The target is a thioredoxin family protein from unclassified Algoriphagus.

Target sequence: MSTLPKTKVKILHSSCCSIFPPIREQVERVAAGKNIQVEVEELSEMKDTMLYGALRFPSLVIHGKVYSYDEYAEDEKLVALLK

Starting binder sequence: NNNAGLSKKELRKIVREFREIVKKAIKNFGKNYAEEIKTQADKRRLVARQRKVKIRQMKDWVDSQKGVSEKAKSELKRRLEAVIEEELEKFLAQ

Co-folded model of the target and the binder:
Amino acid sequence: MSTLPKTKVKILHSSCCSIFPPIREQVERVAAGKNIQVEVEELSEMKDTMLYGALRFPSLVIHGKVYSYDEYAEDEKLVALLK
Amino acid sequence: NNNAGLSKKELRKIVREFREIVKKAIKNFGKNYAEEIKTQADKRRLVARQRKVKIRQMKDWVDSQKGVSEKAKSELKRRLEAVIEEELEKFLAQ
């Protein structure tokens, strides 16, 4: 069996809030449904979240690109980013 | 004068570390948006949006610092905003 590459996902949260939407759980669920391997990292400190050019929060960093979560929150749109 | 319990050495360290964060952020953002920037006008527009977000993130961070006077927070914001402006202008000039 050839190795499958893992899709690295960074979830960038606003630093002002302690309660976050369950985006990690959603990413892992939709990835599993399509047999996509993911590695999820959640970031909330300015030193980390400032690095990627996100214009709104929460945002996702996938394949080196930044996506506003609210534009891709639907499962089908989110899983399309993971492929 | 001590800026609300921060020594001049501590203040210089904060500014230096913040500049490194901004430099790294611009390097990453330049790569992430390289295919989407077709003209200098596109570049200026994207940079303007990046400036707004980075200034907001910086101000929120400064405001969250405990034990720092409002006067000291205002001065720190001014210094860190200048860093954001300087580094973004270098990117625009590339």

All structures here are computed models, and each effect on binding is a computational judgement drawn from how a structure prediction model rates the interface; nothing has been measured.

The first step is the mutation K52G, on the binder's second helix. It is predicted to be neutral, so the starting design stays the parent. K52 has no steady contact with the target, and neither does G52. With no contact to lose, the flat result is unsurprising. Glycine tends to loosen helices, but no penalty for that shows in the ranking.

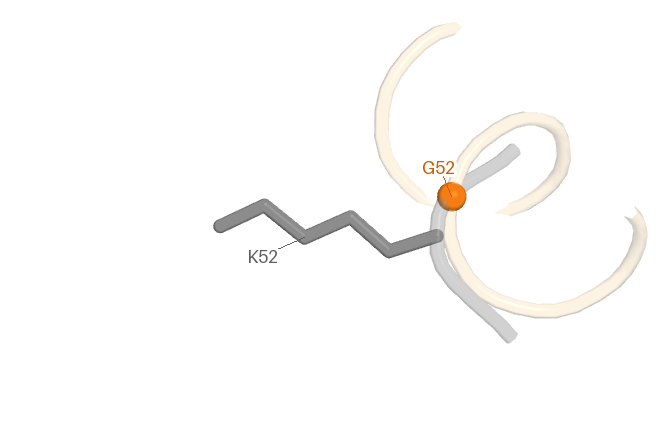
K52G on the binder, with the old side chain in gray and the new residue in orange; no target residue lies close enough to be drawn. Here and below, any dashes link polar atoms that lie close in one sampled model; the text counts only contacts that most of the models share.

Next comes Q57T, also on helix 2. It ranks lower than the parent, which is kept. In the parent, Q57 hydrogen-bonds to the target's T49 and lies against the target's M50 and F57. With T57 the model does not settle on a reliable placement, so the new contacts cannot be read. Threonine can still hydrogen-bond, but it is shorter than glutamine, and the likely problem is reach.

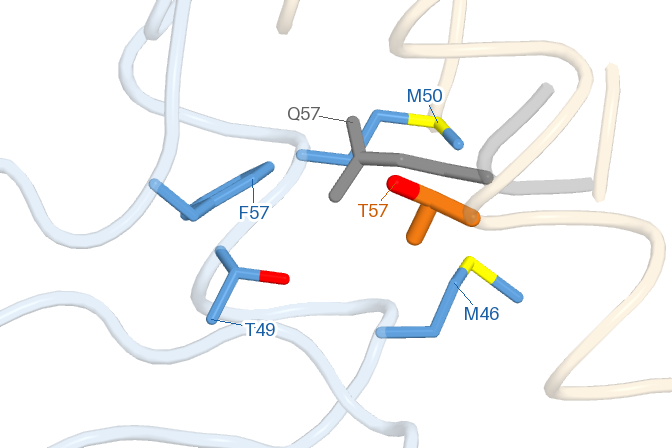
Q57T on the binder, beside the target's M46, T49, M50 and F57.

The mutation V53I adds a single carbon to a helix 2 side chain. It is predicted to be deleterious, and the parent is unchanged. V53 rests against the target's L55, a greasy contact that isoleucine should suit in character. The modelled complex nonetheless becomes uncertain. Since polarity hardly changes, the extra size is the probable cause, which would mean that there is little spare room here.

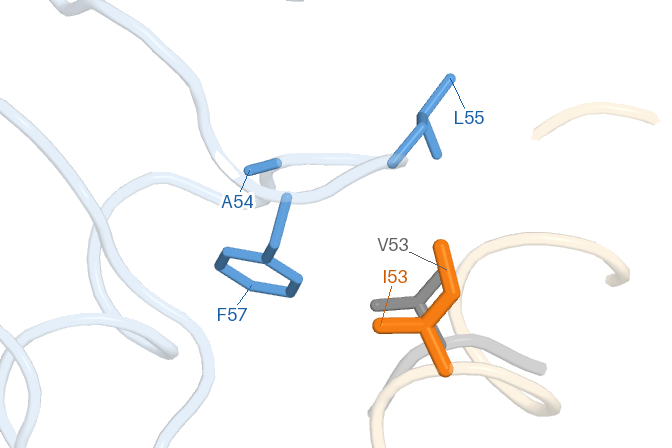
V53I on the binder, beside the target's A54, L55 and F57.

Y33Q changes a residue on the binder's first helix. This step ranks lower, and the parent carries on. Y33 hydrogen-bonds to the backbone of the target's G53 and also packs against that glycine. Glutamine keeps the ability to hydrogen-bond but has no aromatic ring, and its complex is not modelled with confidence. The ring's broad surface is probably part of what this position supplies.

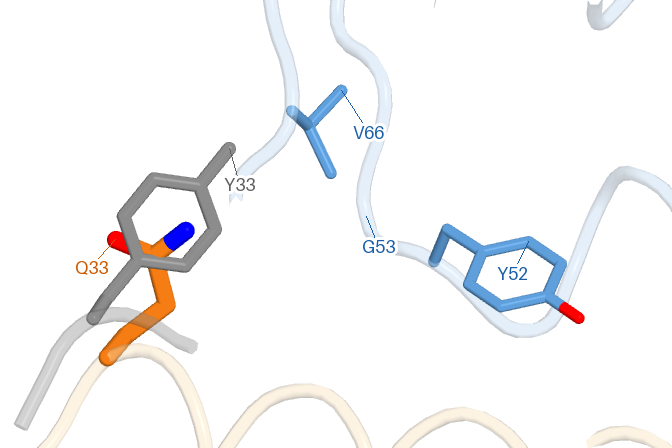
Y33Q on the binder, beside the target's Y52, G53 and V66.

At K24, on helix 1, the mutation is K24E. The prediction is again deleterious, and the parent stands. K24 lies along the target's L51, using the carbon-rich part of a long side chain. Glutamate is shorter and reverses the charge, and no dependable arrangement emerges for it. Less carbon to cover L51 is a plausible reason, though the charge reversal cannot be separated from it.

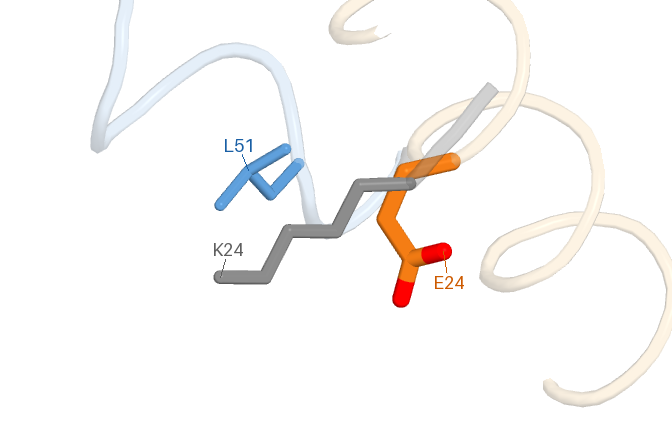
K24E on the binder, beside the target's L51.

F18Y adds one hydroxyl group to an aromatic ring on helix 1. It ranks below the parent, which is retained. F18 packs against two target methionines, M46 and M50. Tyrosine has nearly the same shape, yet the model loses confidence in the complex. The likeliest reason is the polar hydroxyl, which is poorly suited to a contact made with greasy side chains.

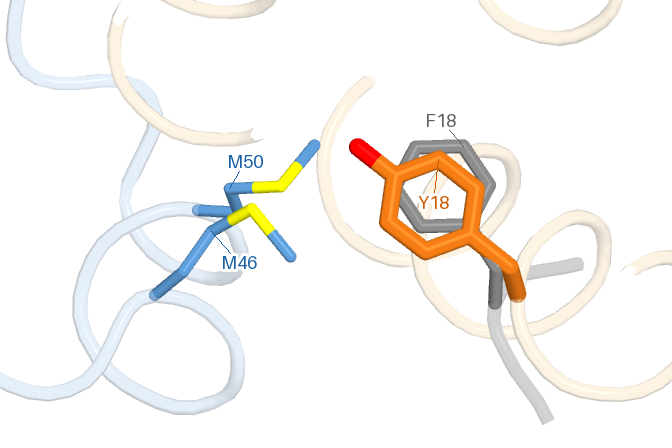
F18Y on the binder, beside the target's M46 and M50.

The step at K54, on helix 2, is K54M. It ranks far higher than the parent and becomes the new parent. K54 hydrogen-bonds to the backbone of the target's M50 and packs on the same residue. M54 gives up the hydrogen bond and keeps the packing. Elsewhere on the binder, N28 now packs on the target's Y52, F29 on its L55, and N32 gains a hydrogen bond to the backbone of G53, while Y33 loses its own bond to that backbone and Q50 no longer packs on G53. A flexible, uncharged side chain probably suits the target's M50 better than a charged one, enough to outweigh the lost bond.

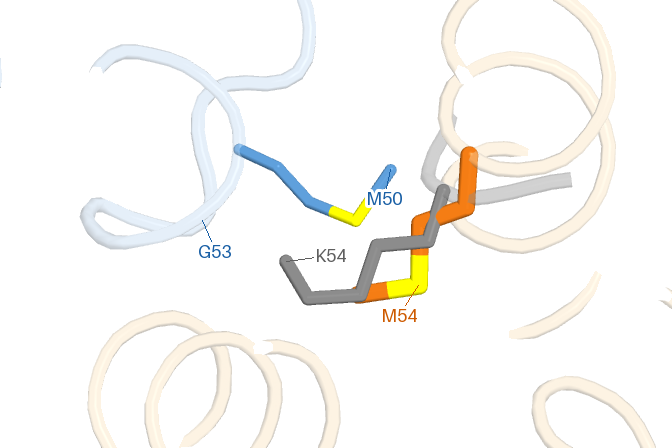
K54M on the binder, beside the target's M50 and G53.

With M54 in place, position 57 is tried again, this time as Q57D. The mutation is predicted to be strongly deleterious, and the M54 design remains the parent. Q57 still bonds to the target's T49 and packs on M50 and F57. D57 has only loose, glancing contact with the target's S15, M46, M50 and F57, and the bond to T49 is gone. The binder's Q50 also loses its hydrogen bond to the backbone of G53. Aspartate is shorter than glutamine, as threonine is, and it adds a negative charge beside largely greasy neighbours; short reach could account for both failures.

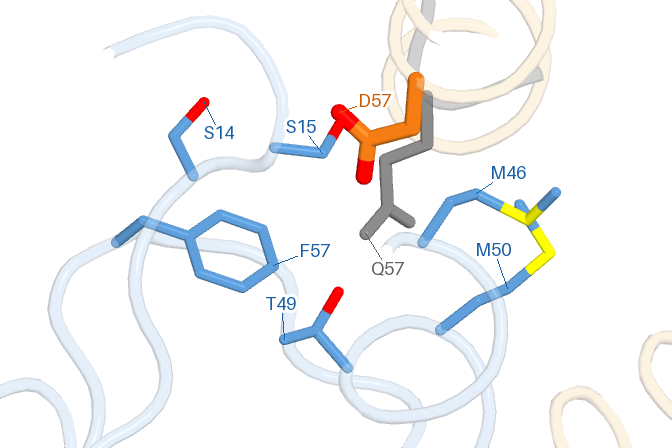
Q57D on the binder, beside the target's S14, S15, M46, T49, M50 and F57.

M54Y tests an aromatic ring at the position that has just changed. It ranks far lower, so M54 stays. In the parent, M54 packs on the target's M50; with Y54 the model gives no trustworthy placement. Tyrosine is bulkier and more rigid than methionine, and that is the probable difficulty, although its hydroxyl may contribute.

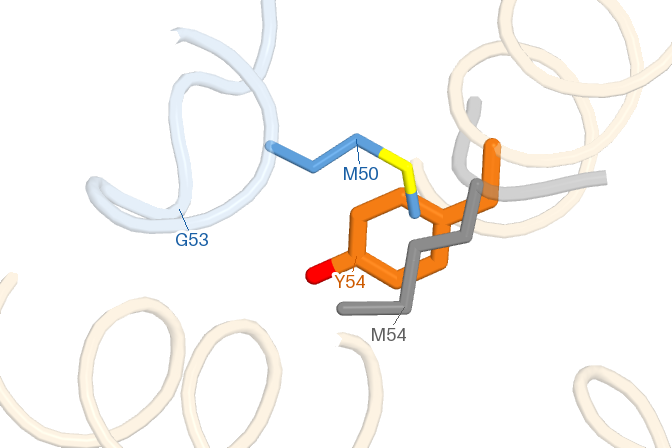
M54Y on the binder, beside the target's M50 and G53.

K59D reverses a charge on helix 2. It is predicted to be neutral, and the parent does not change. Neither K59 nor D59 has a steady contact with the target. The one difference is elsewhere, where the binder's R49 now sits near the target's R56, two positive charges close together. That would normally be unfavorable, but here it comes with no visible cost.

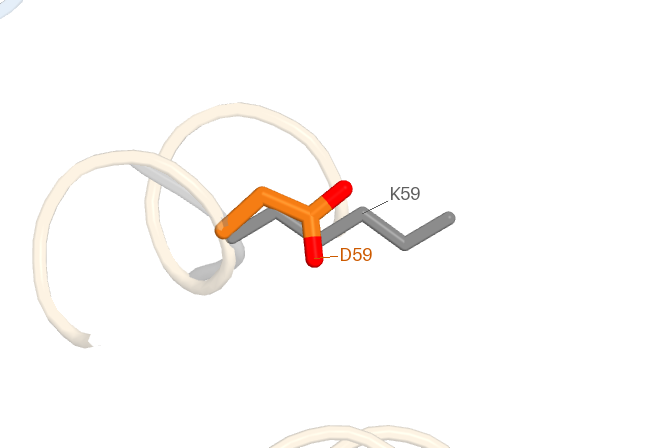
K59D on the binder; no target residue lies close enough to be drawn.

V53A returns to the valine that faces the target's L55, now making it smaller. The result ranks far lower, and V53 is kept. A53 only grazes the target's A54 and L55. The binder's Q57 gains a hydrogen bond to the backbone of M50, while N32 loses its bond to the backbone of G53. Alanine probably leaves too little surface against L55. Taken with the earlier isoleucine result, this suggests a site fitted closely to valine's size.

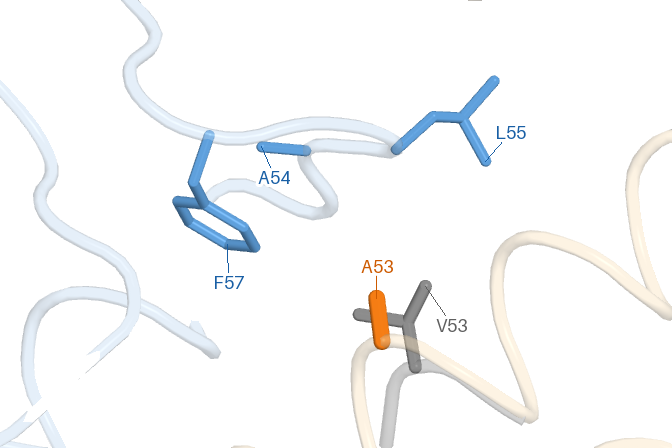
V53A on the binder, beside the target's A54, L55 and F57.

I21A trims a helix 1 side chain in the same way. It is predicted to be strongly deleterious, and the parent holds. I21 packs on the target's K47 and M50, and A21 has no steady contact at all. The surroundings shift too: the binder's K24 no longer packs on L51, and Q50 loses its bond to the backbone of G53. New contacts from V53 to the target's F57 and from Q57 to its M46 do not make up for this. The simplest reading is that the site needs a greasy side chain long enough to reach the target.

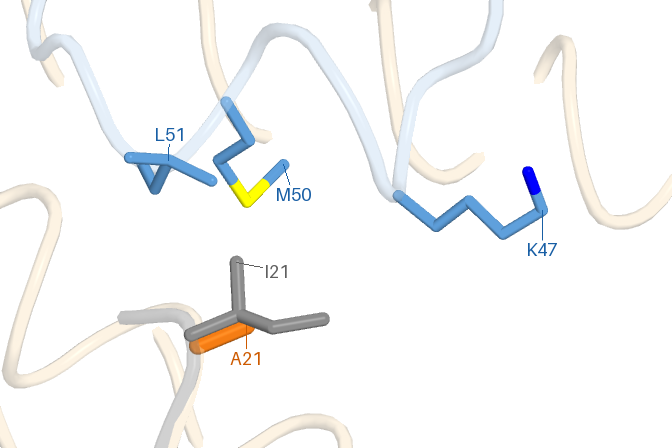
I21A on the binder, beside the target's K47, M50 and L51.

A25E places a longer, charged side chain on helix 1. It ranks far below the parent, which continues. A25 is small and fits against the target's M50 and L51. The model cannot place the E25 complex reliably. Both the added bulk and the charge are poor matches for a tight, greasy contact, and this mutation alone cannot tell them apart.

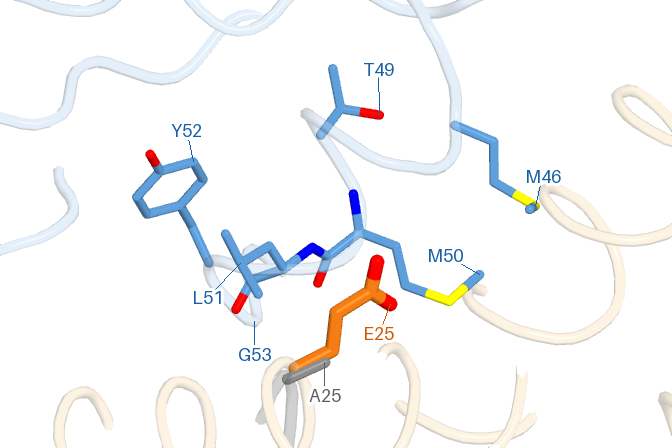
A25E on the binder, laid onto the earlier design's pose, beside the target's M46, T49, M50, L51, Y52 and G53.

A25Y puts a large but uncharged residue at the same position. This step too is predicted to be strongly deleterious, and A25 remains. The parent contacts are again those with the target's M50 and L51, and again the new complex has no dependable arrangement. Because tyrosine carries no charge, size alone may be enough to spoil this position.

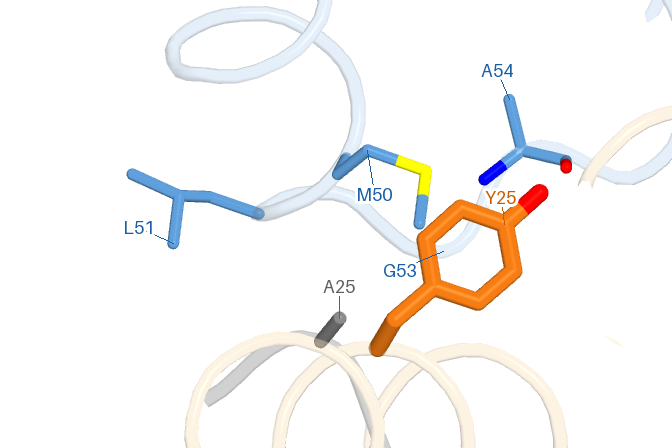
A25Y on the binder, beside the target's M50, L51, G53 and A54.

N32A removes a polar group from helix 1. It ranks far lower, and the parent is unchanged. N32 hydrogen-bonds to the backbone of the target's Y52 and G53 and packs on its V66. Alanine's side chain cannot form hydrogen bonds, and the modelled complex becomes unreliable. Losing those bonds is the likely reason, with the lost bulk beside V66 perhaps adding to it.

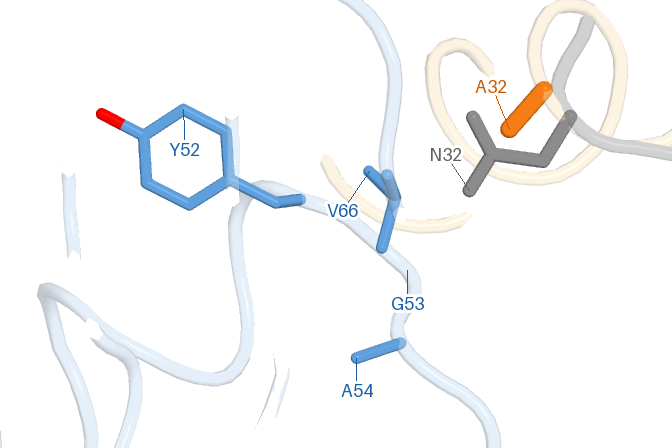
N32A on the binder, beside the target's Y52, G53, A54 and V66.

M54W tries the largest aromatic side chain at position 54. The prediction is strongly deleterious, and methionine stays. Here the contact itself survives, since W54 still packs on the target's M50. What changes is around it: the binder's I21 and A25 both stop packing on M50. The bulky ring system probably takes space that its neighbours need. The binder's R49 also comes close to the target's R56, but the same approach accompanies the neutral K59D, so it explains little by itself.

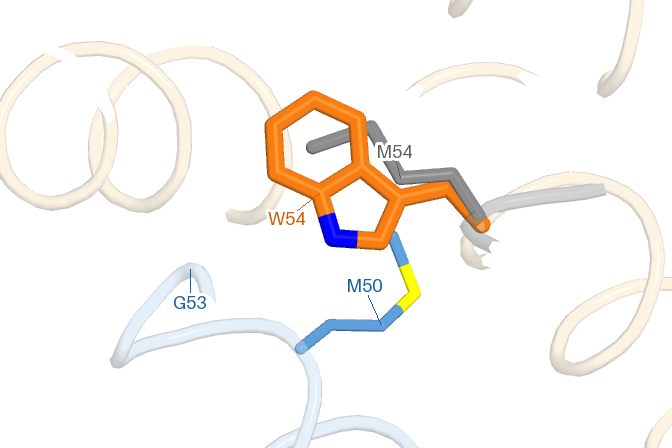
M54W on the binder, beside the target's M50 and G53.

Q57Y brings a ring to the glutamine position on helix 2. It ranks far lower, and Q57 is retained. The parent's bond to the target's T49 and its packing on M50 and F57 are replaced by a complex that the model cannot place with confidence. Reach is not the shortage this time, as tyrosine is long enough; its rigid bulk is the more likely fault.

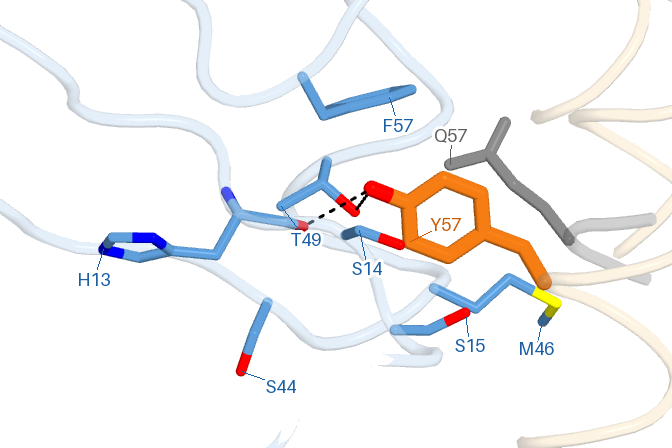
Q57Y on the binder, beside the target's H13, S14, S15, S44, M46, T49 and F57.

I21L swaps one greasy side chain for another of equal size and different branching. It ranks higher, a plain gain, and becomes the parent. I21 packs on the target's K47 and M50; L21 keeps both and adds L51. That extra greasy contact is a reasonable explanation for the improvement, and it agrees with the heavy loss seen when the same position is cut back to alanine.

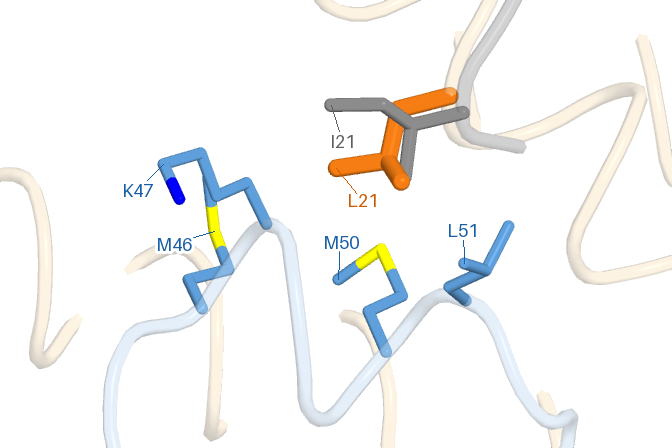
I21L on the binder, beside the target's M46, K47, M50 and L51.

The best design overall is therefore the starting binder with K54M and I21L. It is predicted to rank far better than the start, and its modelled interface is confident.

Final binder sequence: NNNAGLSKKELRKIVREFRELVKKAIKNFGKNYAEEIKTQADKRRLVARQRKVMIRQMKDWVDSQKGVSEKAKSELKRRLEAVIEEELEKFLAQ

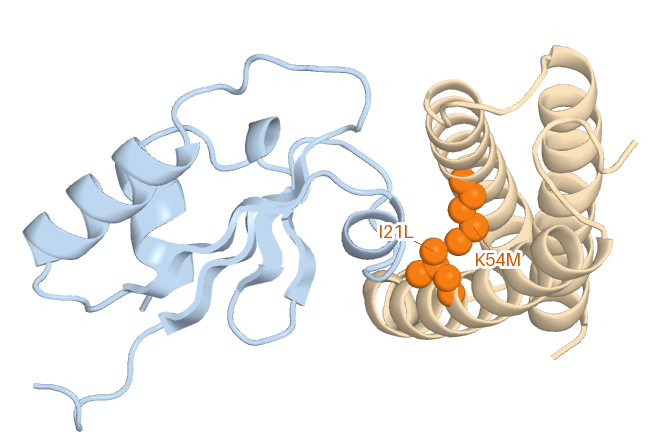
The whole final complex, with the target in pale blue, the binder in pale orange, and the two changed side chains, L21 and M54, as orange spheres.

What this target wants, as far as the predictions show, is a two-helix surface that is mostly greasy, closely fitted, and polar at a few chosen points. Its M46, M50 and L51 favor hydrophobic partners. Position 21 does best with leucine, and position 18 prefers phenylalanine to tyrosine. Position 54 favors flexible, uncharged methionine over lysine, tyrosine or tryptophan. Position 25 should stay small, since both larger residues tried there fail.

The target's loop from L51 to L55 asks for both shape and hydrogen bonds. Valine suits position 53, where one carbon more or two fewer is predicted to hurt. N32 should keep its side-chain bonds to the backbone of Y52 and G53. Tyrosine at 33 and lysine at 24 are each preferred to the single alternative tried, which is thinner evidence. At position 57, glutamine outranks threonine, aspartate and tyrosine, so the predictions favor a side chain that is long, slim, neutral and able to bond to T49.

The things to avoid are bulk at positions 25 and 54, shortened side chains at 21 and 53, and acidic residues at 24, 25 and 57. Positions 52 and 59 make no steady contact and tolerate the one change tried at each, so they look like freer places to adjust other properties of the binder.